Side-chain substitutions in a minibinder against an actinomycete TlpA family protein

The target was a TlpA disulfide reductase family protein from Actinomycetes. Its site comprised an exposed strand, a neighbouring helix, and a largely nonpolar patch bordered by acidic loops. All structures and binding outcomes described here were computed, and none was measured.

Target sequence: MSDGSDVDLGNATAGAMWVINFWAYWCAPCRKELPIFAEFNRVAGDRVNVLTVQGSDGAQNPFLSLNLLIDIGVDLPTVVDTDAAMAAALGVPRVYPSTVLVRADGSVAAVLPQVFASTDELIQAVNTHLGLTL

Starting binder, 93 residues: DDFDFDFDFDFDYDRDRDFYLLARRRFRFRIGDHRHFFFAARVRSKRGRSARSYFMIILRSKDGRPLFLFVSKDMPRSIIRRILRFIAAIRAQ

Predicted complex (target, then binder):
């Protein structure tokens, strides 16, 4: 509830909602759930944007993040947050994985430090927090 | 606004020997203040069963620490621009 409540991304969202997955290449639960975010991205289409962010706790060689995504067959945009600035701005705890949901108006709807076990579970969380019927 | 690539880049991205440099490009993006963005490279993976190509976009912060964005080479430029605007807005918080 309190995390990210002061964030105002304004028109930078381009009028769209965002699902942001915070992860690390050494994180086994992250490896298991990242394909779920890839499937969600295919299902959601243009209604929601999906972005992955590798936390600063693995940013020493940014290619390690890309290596993992290739190894597990996930084709999603990824950011390496070398100075933890994105995590700090969004109120993300140092708990991997964490998911941030951003409303079209730029406000943070939720910060979810949880592991998703299925695409349906992720869809339900997105529908609940962003008011969608995916 | 036009999507412009910047070729000036000094980064050893091939240290772990998993990637080929295909081309270097410099990105310039009009996201309010242009000073946030200056370089991209196109890289190809040696890992896995099929080679894949990516844009690696380096976003220079005011404090000098780079942030890296990896996207598939097939990502539409309009989507890349949207992602970059979003990242810039988050970092401005």
């Amino acid at each position: 509830m309190s995390d990210g409540s002061d964030v105002d991304l304004g028109n930078a969202t381009a009028g769209a909602m965002w699902v942001i997955n915070f992860w690390a290449y050494w994180c086994a639960p992250c490896r298991k759930e990242l394909p779920i975010f890839a499937e969600f991205n295919r299902v959601a289409g243009d209604r929601v944007n999906v972005l992955t962010v590798q936390g600063s706790d693995g940013a020493q060689n940014p290619f390690l993040s890309l290596n993992l995504l290739i190894d597990i067959g996930v084709d999603l945009p990824t950011v390496v947050d070398t100075d933890a600035a994105m995590a700090a701005a969004l109120g993300v705890p140092r708990v991997y994985p964490s998911t941030v949901l951003v409303r079209a108006d730029g406000s943070v709807a939720a910060v979810l430090p949880q592991v998703f076990a299925s695409t349906d579970e992720l869809i339900q969380a997105v529908n609940t927090h962003l008011g969608l019927t995916l | 606004d036009d999507f412009d690539f910047d070729f000036d880049f000094d980064f050893d991205y091939d240290r772990d020997r998993d990637f080929y440099l295909l081309a270097r490009r410099r990105f310039r993006f009009r996201i309010g203040d242009h000073r946030h963005f200056f370089f991209a490279a196109r890289v190809r993976s040696k890992r896995g069963r099929s080679a894949r190509s990516y844009f690696m976009i380096i976003l220079r912060s005011k404090d000098g620490r780079p942030l890296f964005l990896f996207v598939s080479k097939d990502m539409p430029r309009s989507i890349i621009r949207r992602i970059l605007r979003f990242i810039a807005a988050i970092r401005a918080q």

In the starting model, the backbone of binder F68 and F70 paired with target V80 and T78. Binder F19 and Y54 lay against the target helix bearing L66 and I70, while the binder's second helix covered target W18, V79 and M86. This binder served as the initial lead.

When D16->H and L67->P were introduced together, predicted affinity held. Binder position 16, in a loop, exchanged a hydrogen bond to target N67 for packing against F63. In the pairing strand, proline lost the leucine's contacts with target V79 and M86 and only grazed V80 and T82, while binder R65 gained a backbone hydrogen bond to T82. Losses and gains may have cancelled, and neither substitution was kept.

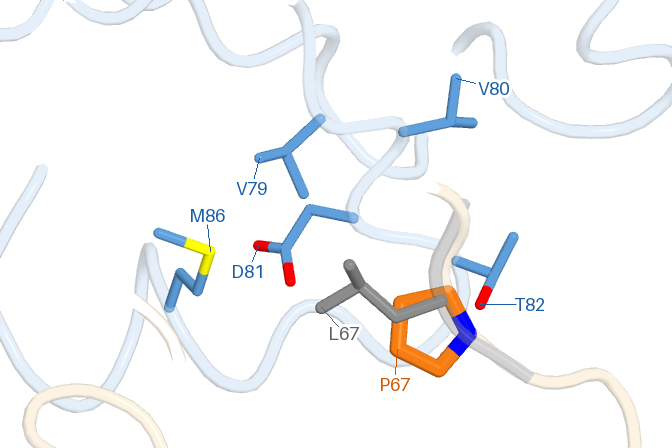
L67->P near target V79, V80, T82 and M86, with the old side chain gray, the new one orange and target residues blue. Only one of the repeated predictions is pictured each time, with dashes for its possible hydrogen bonds; the text follows the consensus of the predictions, so the two can differ.

After F70->Y and I87->L, the binder showed a predicted loss in affinity relative to the current lead. Tyrosine kept the backbone bond to target T78 and the packing on P62 and L66, but lost side-chain contact with F63, T78 and V80. Leucine, in the second helix, still touched target V79 and M86. The binder shifted on the target, and the loss could not be assigned to either substitution.

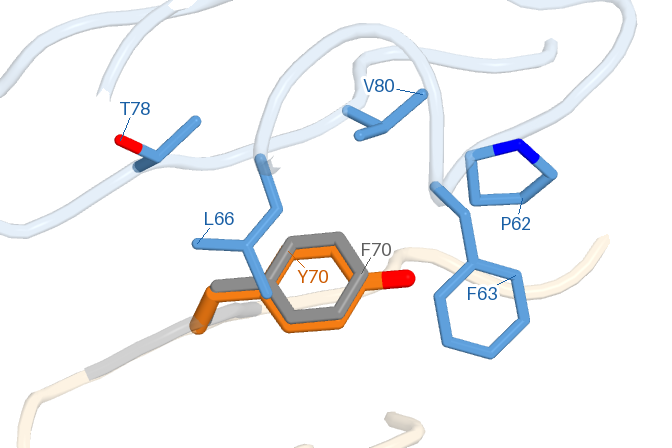
F70->Y with target P62, F63, L66, T78 and V80.

The F70->W variant brought neither gain nor loss in predicted binding. Tryptophan also gave up packing on target T78 and V80, but retained P62, F63 and L66 and donated a hydrogen bond to the P62 backbone. The position evidently had room for a larger ring, though the lead kept phenylalanine.

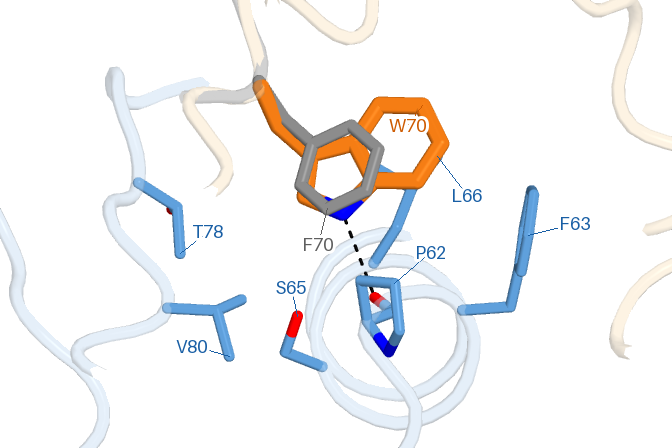
F70->W with target P62, F63, S65, L66, T78 and V80.

F70->L with Q93->R left predicted binding essentially unchanged. Leucine packed only on target P62, with strand pairing intact. At the binder's C terminus, arginine kept contact with target A89 but lost V7, L9 and the hydrogen bond to the D8 backbone. The binder moved, bringing its R28 and F29 against target D6 and V7, which may have compensated. The pair was not retained.

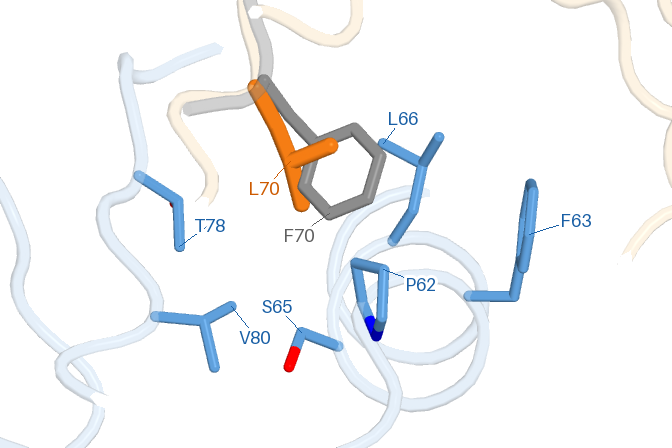
F70->L with target P62, F63, S65, L66, T78 and V80.

For F68->V, the prediction was parity with the current lead, which stayed in place. Valine preserved the backbone bond to target V80 and the contact with P62, but no longer packed on V80 or T82, and the binder shifted. The aromatic ring therefore seemed dispensable at this strand position.

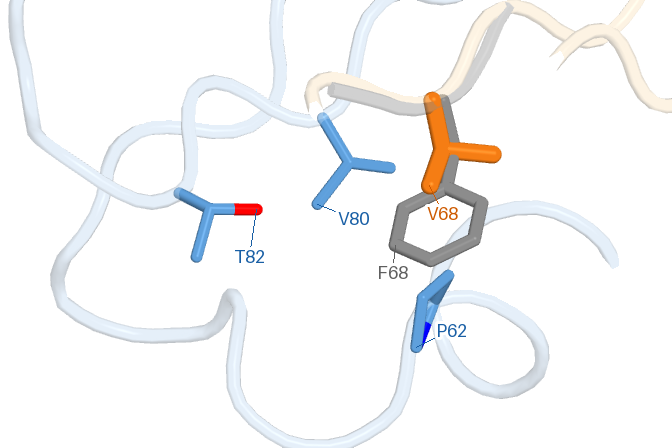
F68->V with target P62, V80 and T82.

When F70->I and I79->R were introduced, predicted affinity rose, and this design became the current lead. Isoleucine, whose branched side chain suits a strand, kept the backbone bond to target T78 and packed on P62 and L66. Binder position 79, in the second helix and previously without a steady contact, now brushed target N49. Elsewhere, binder R49 formed a salt bridge with target D71 and binder M56 reached P62, while binder L67 lost M86. The benefit may have come from these indirect adjustments, and neither substitution was tested alone.

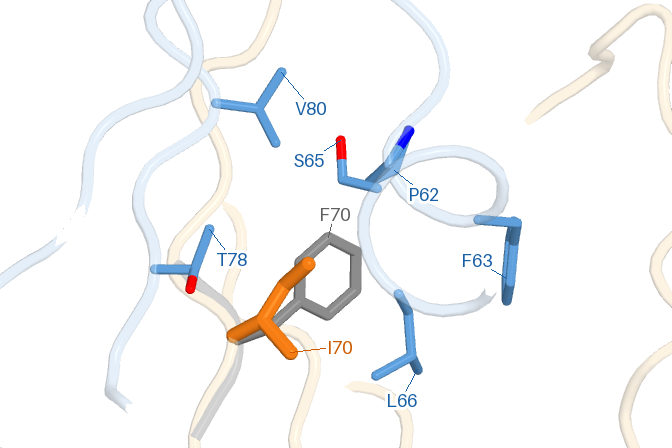
F70->I with target P62, F63, S65, L66, T78 and V80.

After M56->Y and R82->Y, computed affinity fell below that of the current lead. In the binder's third strand, Y56 touched target P62, F63 and L66 just as methionine had. In the second helix, R82 had packed on target A14 and W18 and hydrogen-bonded to N49, whereas tyrosine made no lasting contact. Binder R79 took over the bond to N49. Losing the long, flexible arginine was the more visible cost, although its effect was not isolated.

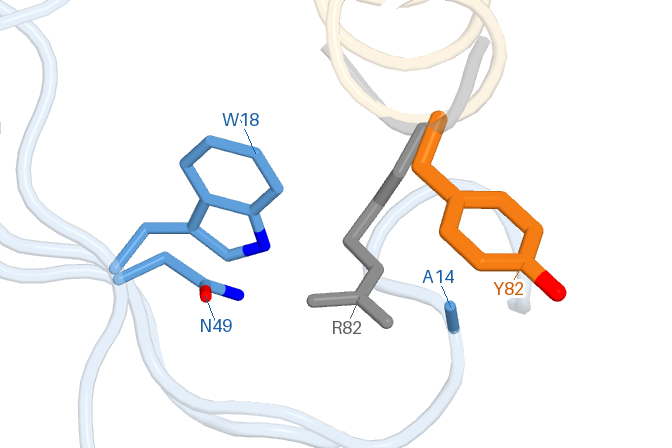
R82->Y with target A14, W18 and N49.

The variant carrying F68->S and Q93->D was predicted to bind less well and was dropped. Serine kept the same contacts as the tolerated valine, with target P62 and the V80 backbone, although it favors strands less. Aspartate lost all of the glutamine's contacts with target V7, D8, L9 and A89. A negative charge may have been unwelcome near target D6 and D8, but either substitution could have contributed.

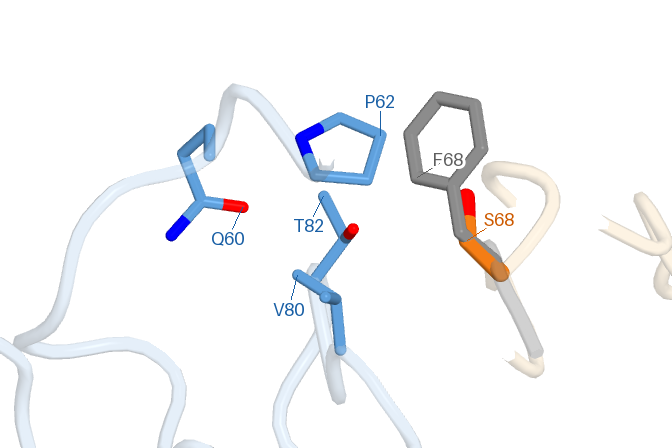
F68->S with target Q60, P62, V80 and T82.

R15->K with Y54->K weakened predicted binding. Binder R15, in a loop, had rested on target F63, and lysine did not. In the third strand, K54 kept target L66 but lost I70, instead forming a salt bridge with D75 and a hydrogen bond to the V74 backbone. These polar contacts, probably exposed to water, apparently did not repay the lost packing.

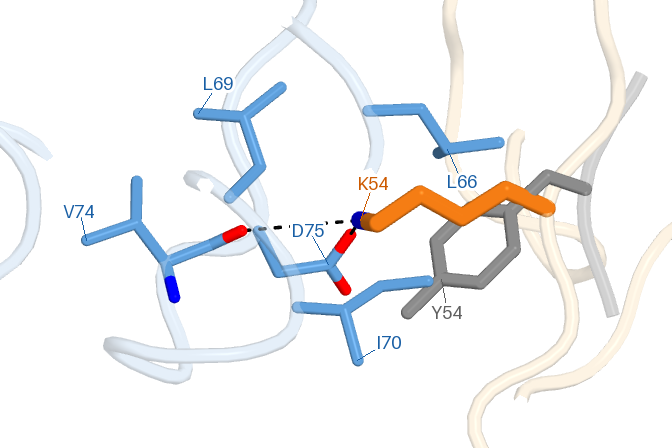
Y54->K with target L66, L69, I70, V74 and D75.

For S72->T, the calculation gave parity, and the lead was unchanged. Both residues, in the binder's pairing strand, made only marginal contact with target D75. The added methyl group found no new partner, and binder V71 lost its packing on target P77 without evident cost.

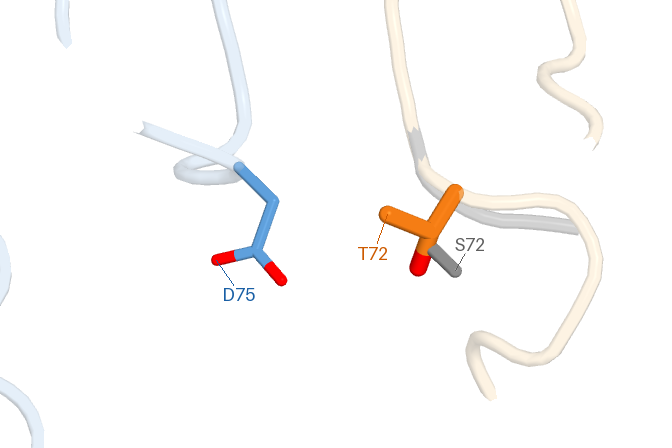
S72->T with target D75.

When S61->Y and F86->W were introduced, predicted affinity stayed level, and neither was kept. Binder position 61, in a loop, lost a faint contact with target D83. In the second helix, F86 had occupied a hydrophobic pocket lined by target L9, T13, W18, I20, L51 and V102. Tryptophan exchanged L9 and V102 for M86 and L90, suggesting that the pocket could accommodate a larger ring in a different position.

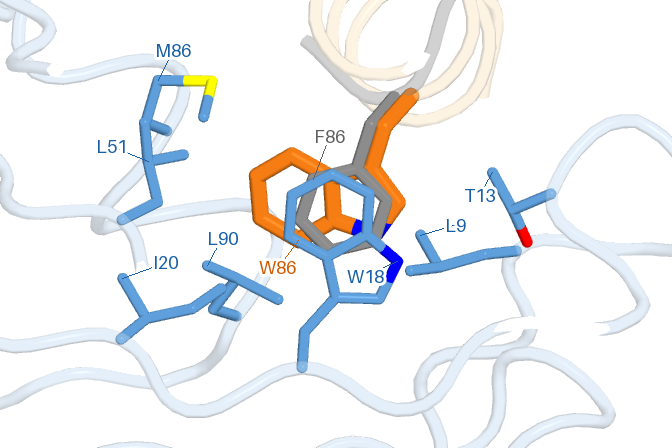
F86->W with target L9, T13, W18, I20, L51, M86 and L90.

After F86->I, the binder showed predicted parity with the current lead and was set aside. Isoleucine touched target L9, A12, T13 and W18 but fell short of I20, L51 and V102. Together with the tryptophan result, this suggested that the pocket accepted nonpolar side chains of quite different sizes.

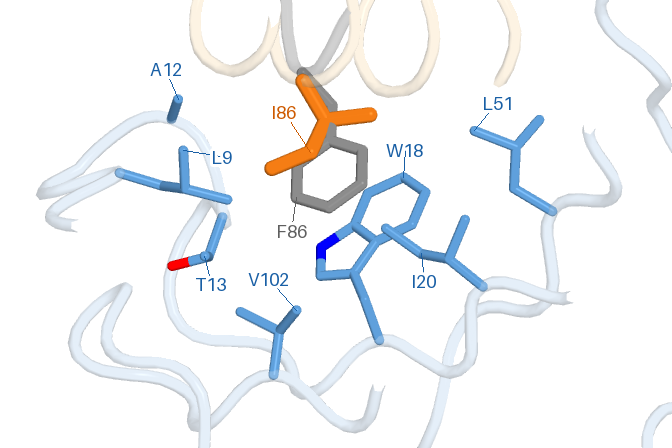
F86->I with target L9, A12, T13, W18, I20, L51 and V102.

The variant with F11->Y and F68->Y neither gained nor lost predicted affinity, so the lead stood. In the binder's first helix, position 11 lost its packing on target N61 and P62. Y68 reproduced the phenylalanine's contacts with target P62, V80 and T82, and its hydroxyl added no hydrogen bond to the target.

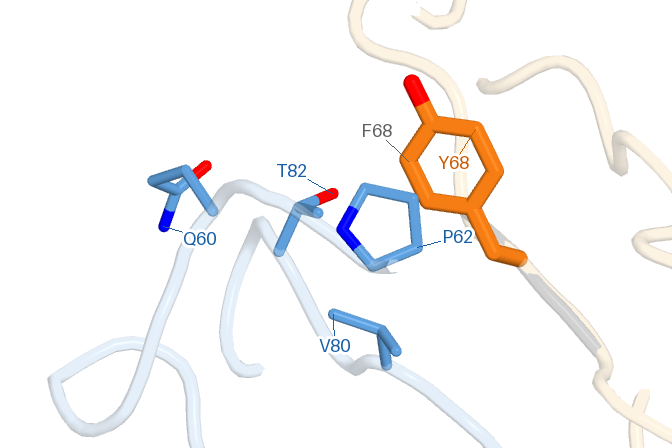
F68->Y with target Q60, P62, V80 and T82.

Y54->L with S61->N reduced predicted binding. Leucine touched target L66 and D75 but, like lysine before it, lost I70, and binder F19 and V43 lost contact with target F63. N61 remained at the fringe of target D83, as serine had. Because a substitution at 61 had been tolerated earlier, the missing tyrosine ring at 54 was the likelier cause.

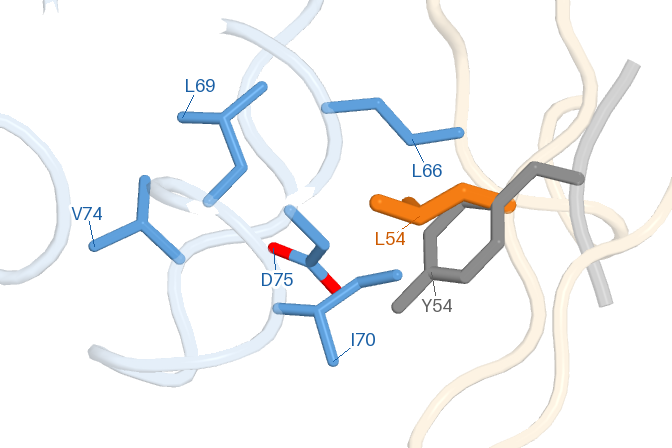
Y54->L with target L66, L69, I70, V74 and D75.

For I83->M with I87->F, the prediction was a large loss of affinity. Both lay in the binder's second helix. Methionine kept target W18 and P77, and phenylalanine added L51 to the existing contacts with V79 and M86. However, the binder shifted, losing the salt bridge from its R49 to target D71 and the packing of its R82 on A14 and F86 on L9. The bulkier ring may have displaced the helix, though the methionine could have shared responsibility.

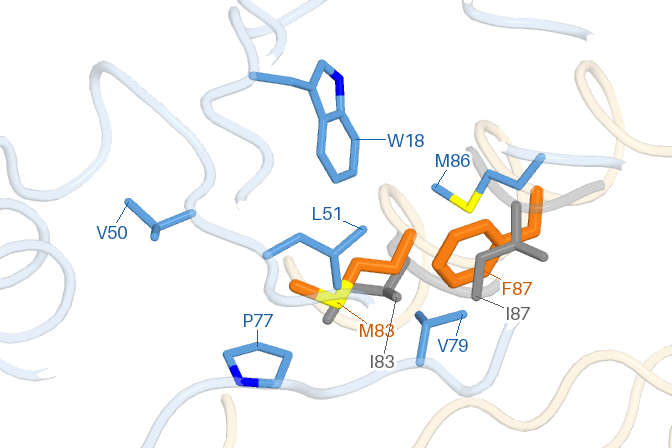
I83->M and I87->F with target W18, V50, L51, P77, V79 and M86.

When L67->S was introduced, predicted affinity rose, and the variant became the current lead. Leucine had packed only on target V79 in the preceding lead. Serine instead hydrogen-bonded to the backbone of target V80 and T82 and also to the T82 side chain. Its hydroxyl plausibly extended the strand pairing by satisfying polar groups that neither a leucine nor a proline side chain could.

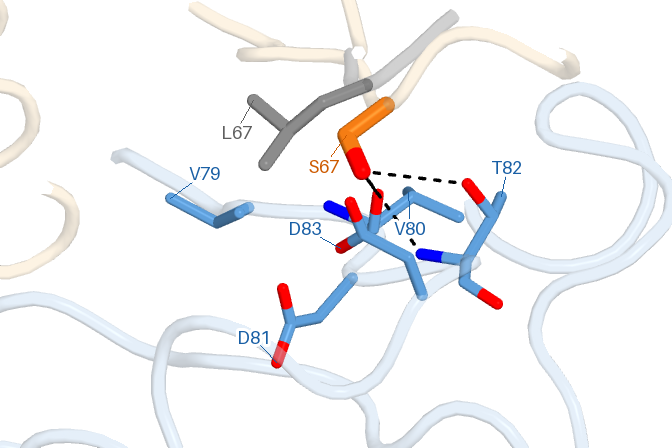
L67->S with target V79, V80, D81, T82 and D83.

This design, carrying L67->S, F70->I and I79->R, was the best overall. It was predicted to bind far better than the starting binder, and its interface was modelled with confidence.

Final binder sequence: DDFDFDFDFDFDYDRDRDFYLLARRRFRFRIGDHRHFFFAARVRSKRGRSARSYFMIILRSKDGRPSFLIVSKDMPRSRIRRILRFIAAIRAQ

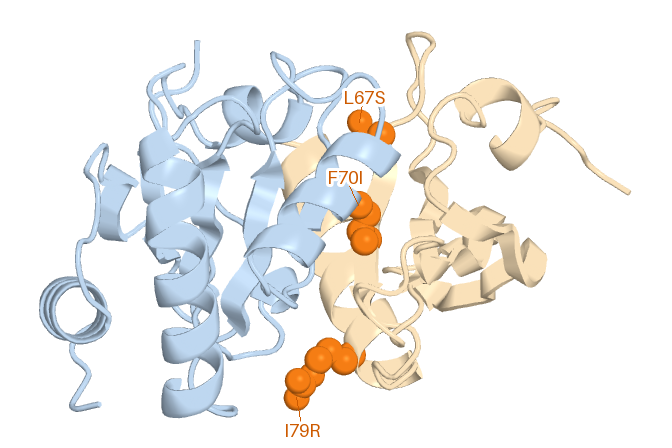
The final complex, with the target pale blue, the binder pale orange and side chains that differ from the start as orange spheres.

The predictions favored a binder that paired its backbone with target T78 and V80 through positions 70 and 68, with a small hydrogen-bonding side chain at 67 facing V80 and T82. Position 68 tolerated valine or an aromatic ring. Position 70 accepted several hydrophobic residues, with isoleucine appearing alongside R79 in the best design. Against the target helix, the favored arrangement kept binder Y54 on L66 and I70, supported by F19 and M56. On the binder's second helix, it kept isoleucine at 83 and 87, a nonpolar residue of flexible size at 86, and R82 over target W18. Binder arginines at 49, 52 and 91 met the acidic rim at target D71, D75, D81 and D83, although they were never varied.

The predictions disfavored designs that replaced the ring at binder position 54, placed tyrosine at 82 or aspartate at 93, or altered I87, most strongly the one combining F87 with M83. Each of these warnings came from paired substitutions, so the contribution of any single residue remained an inference.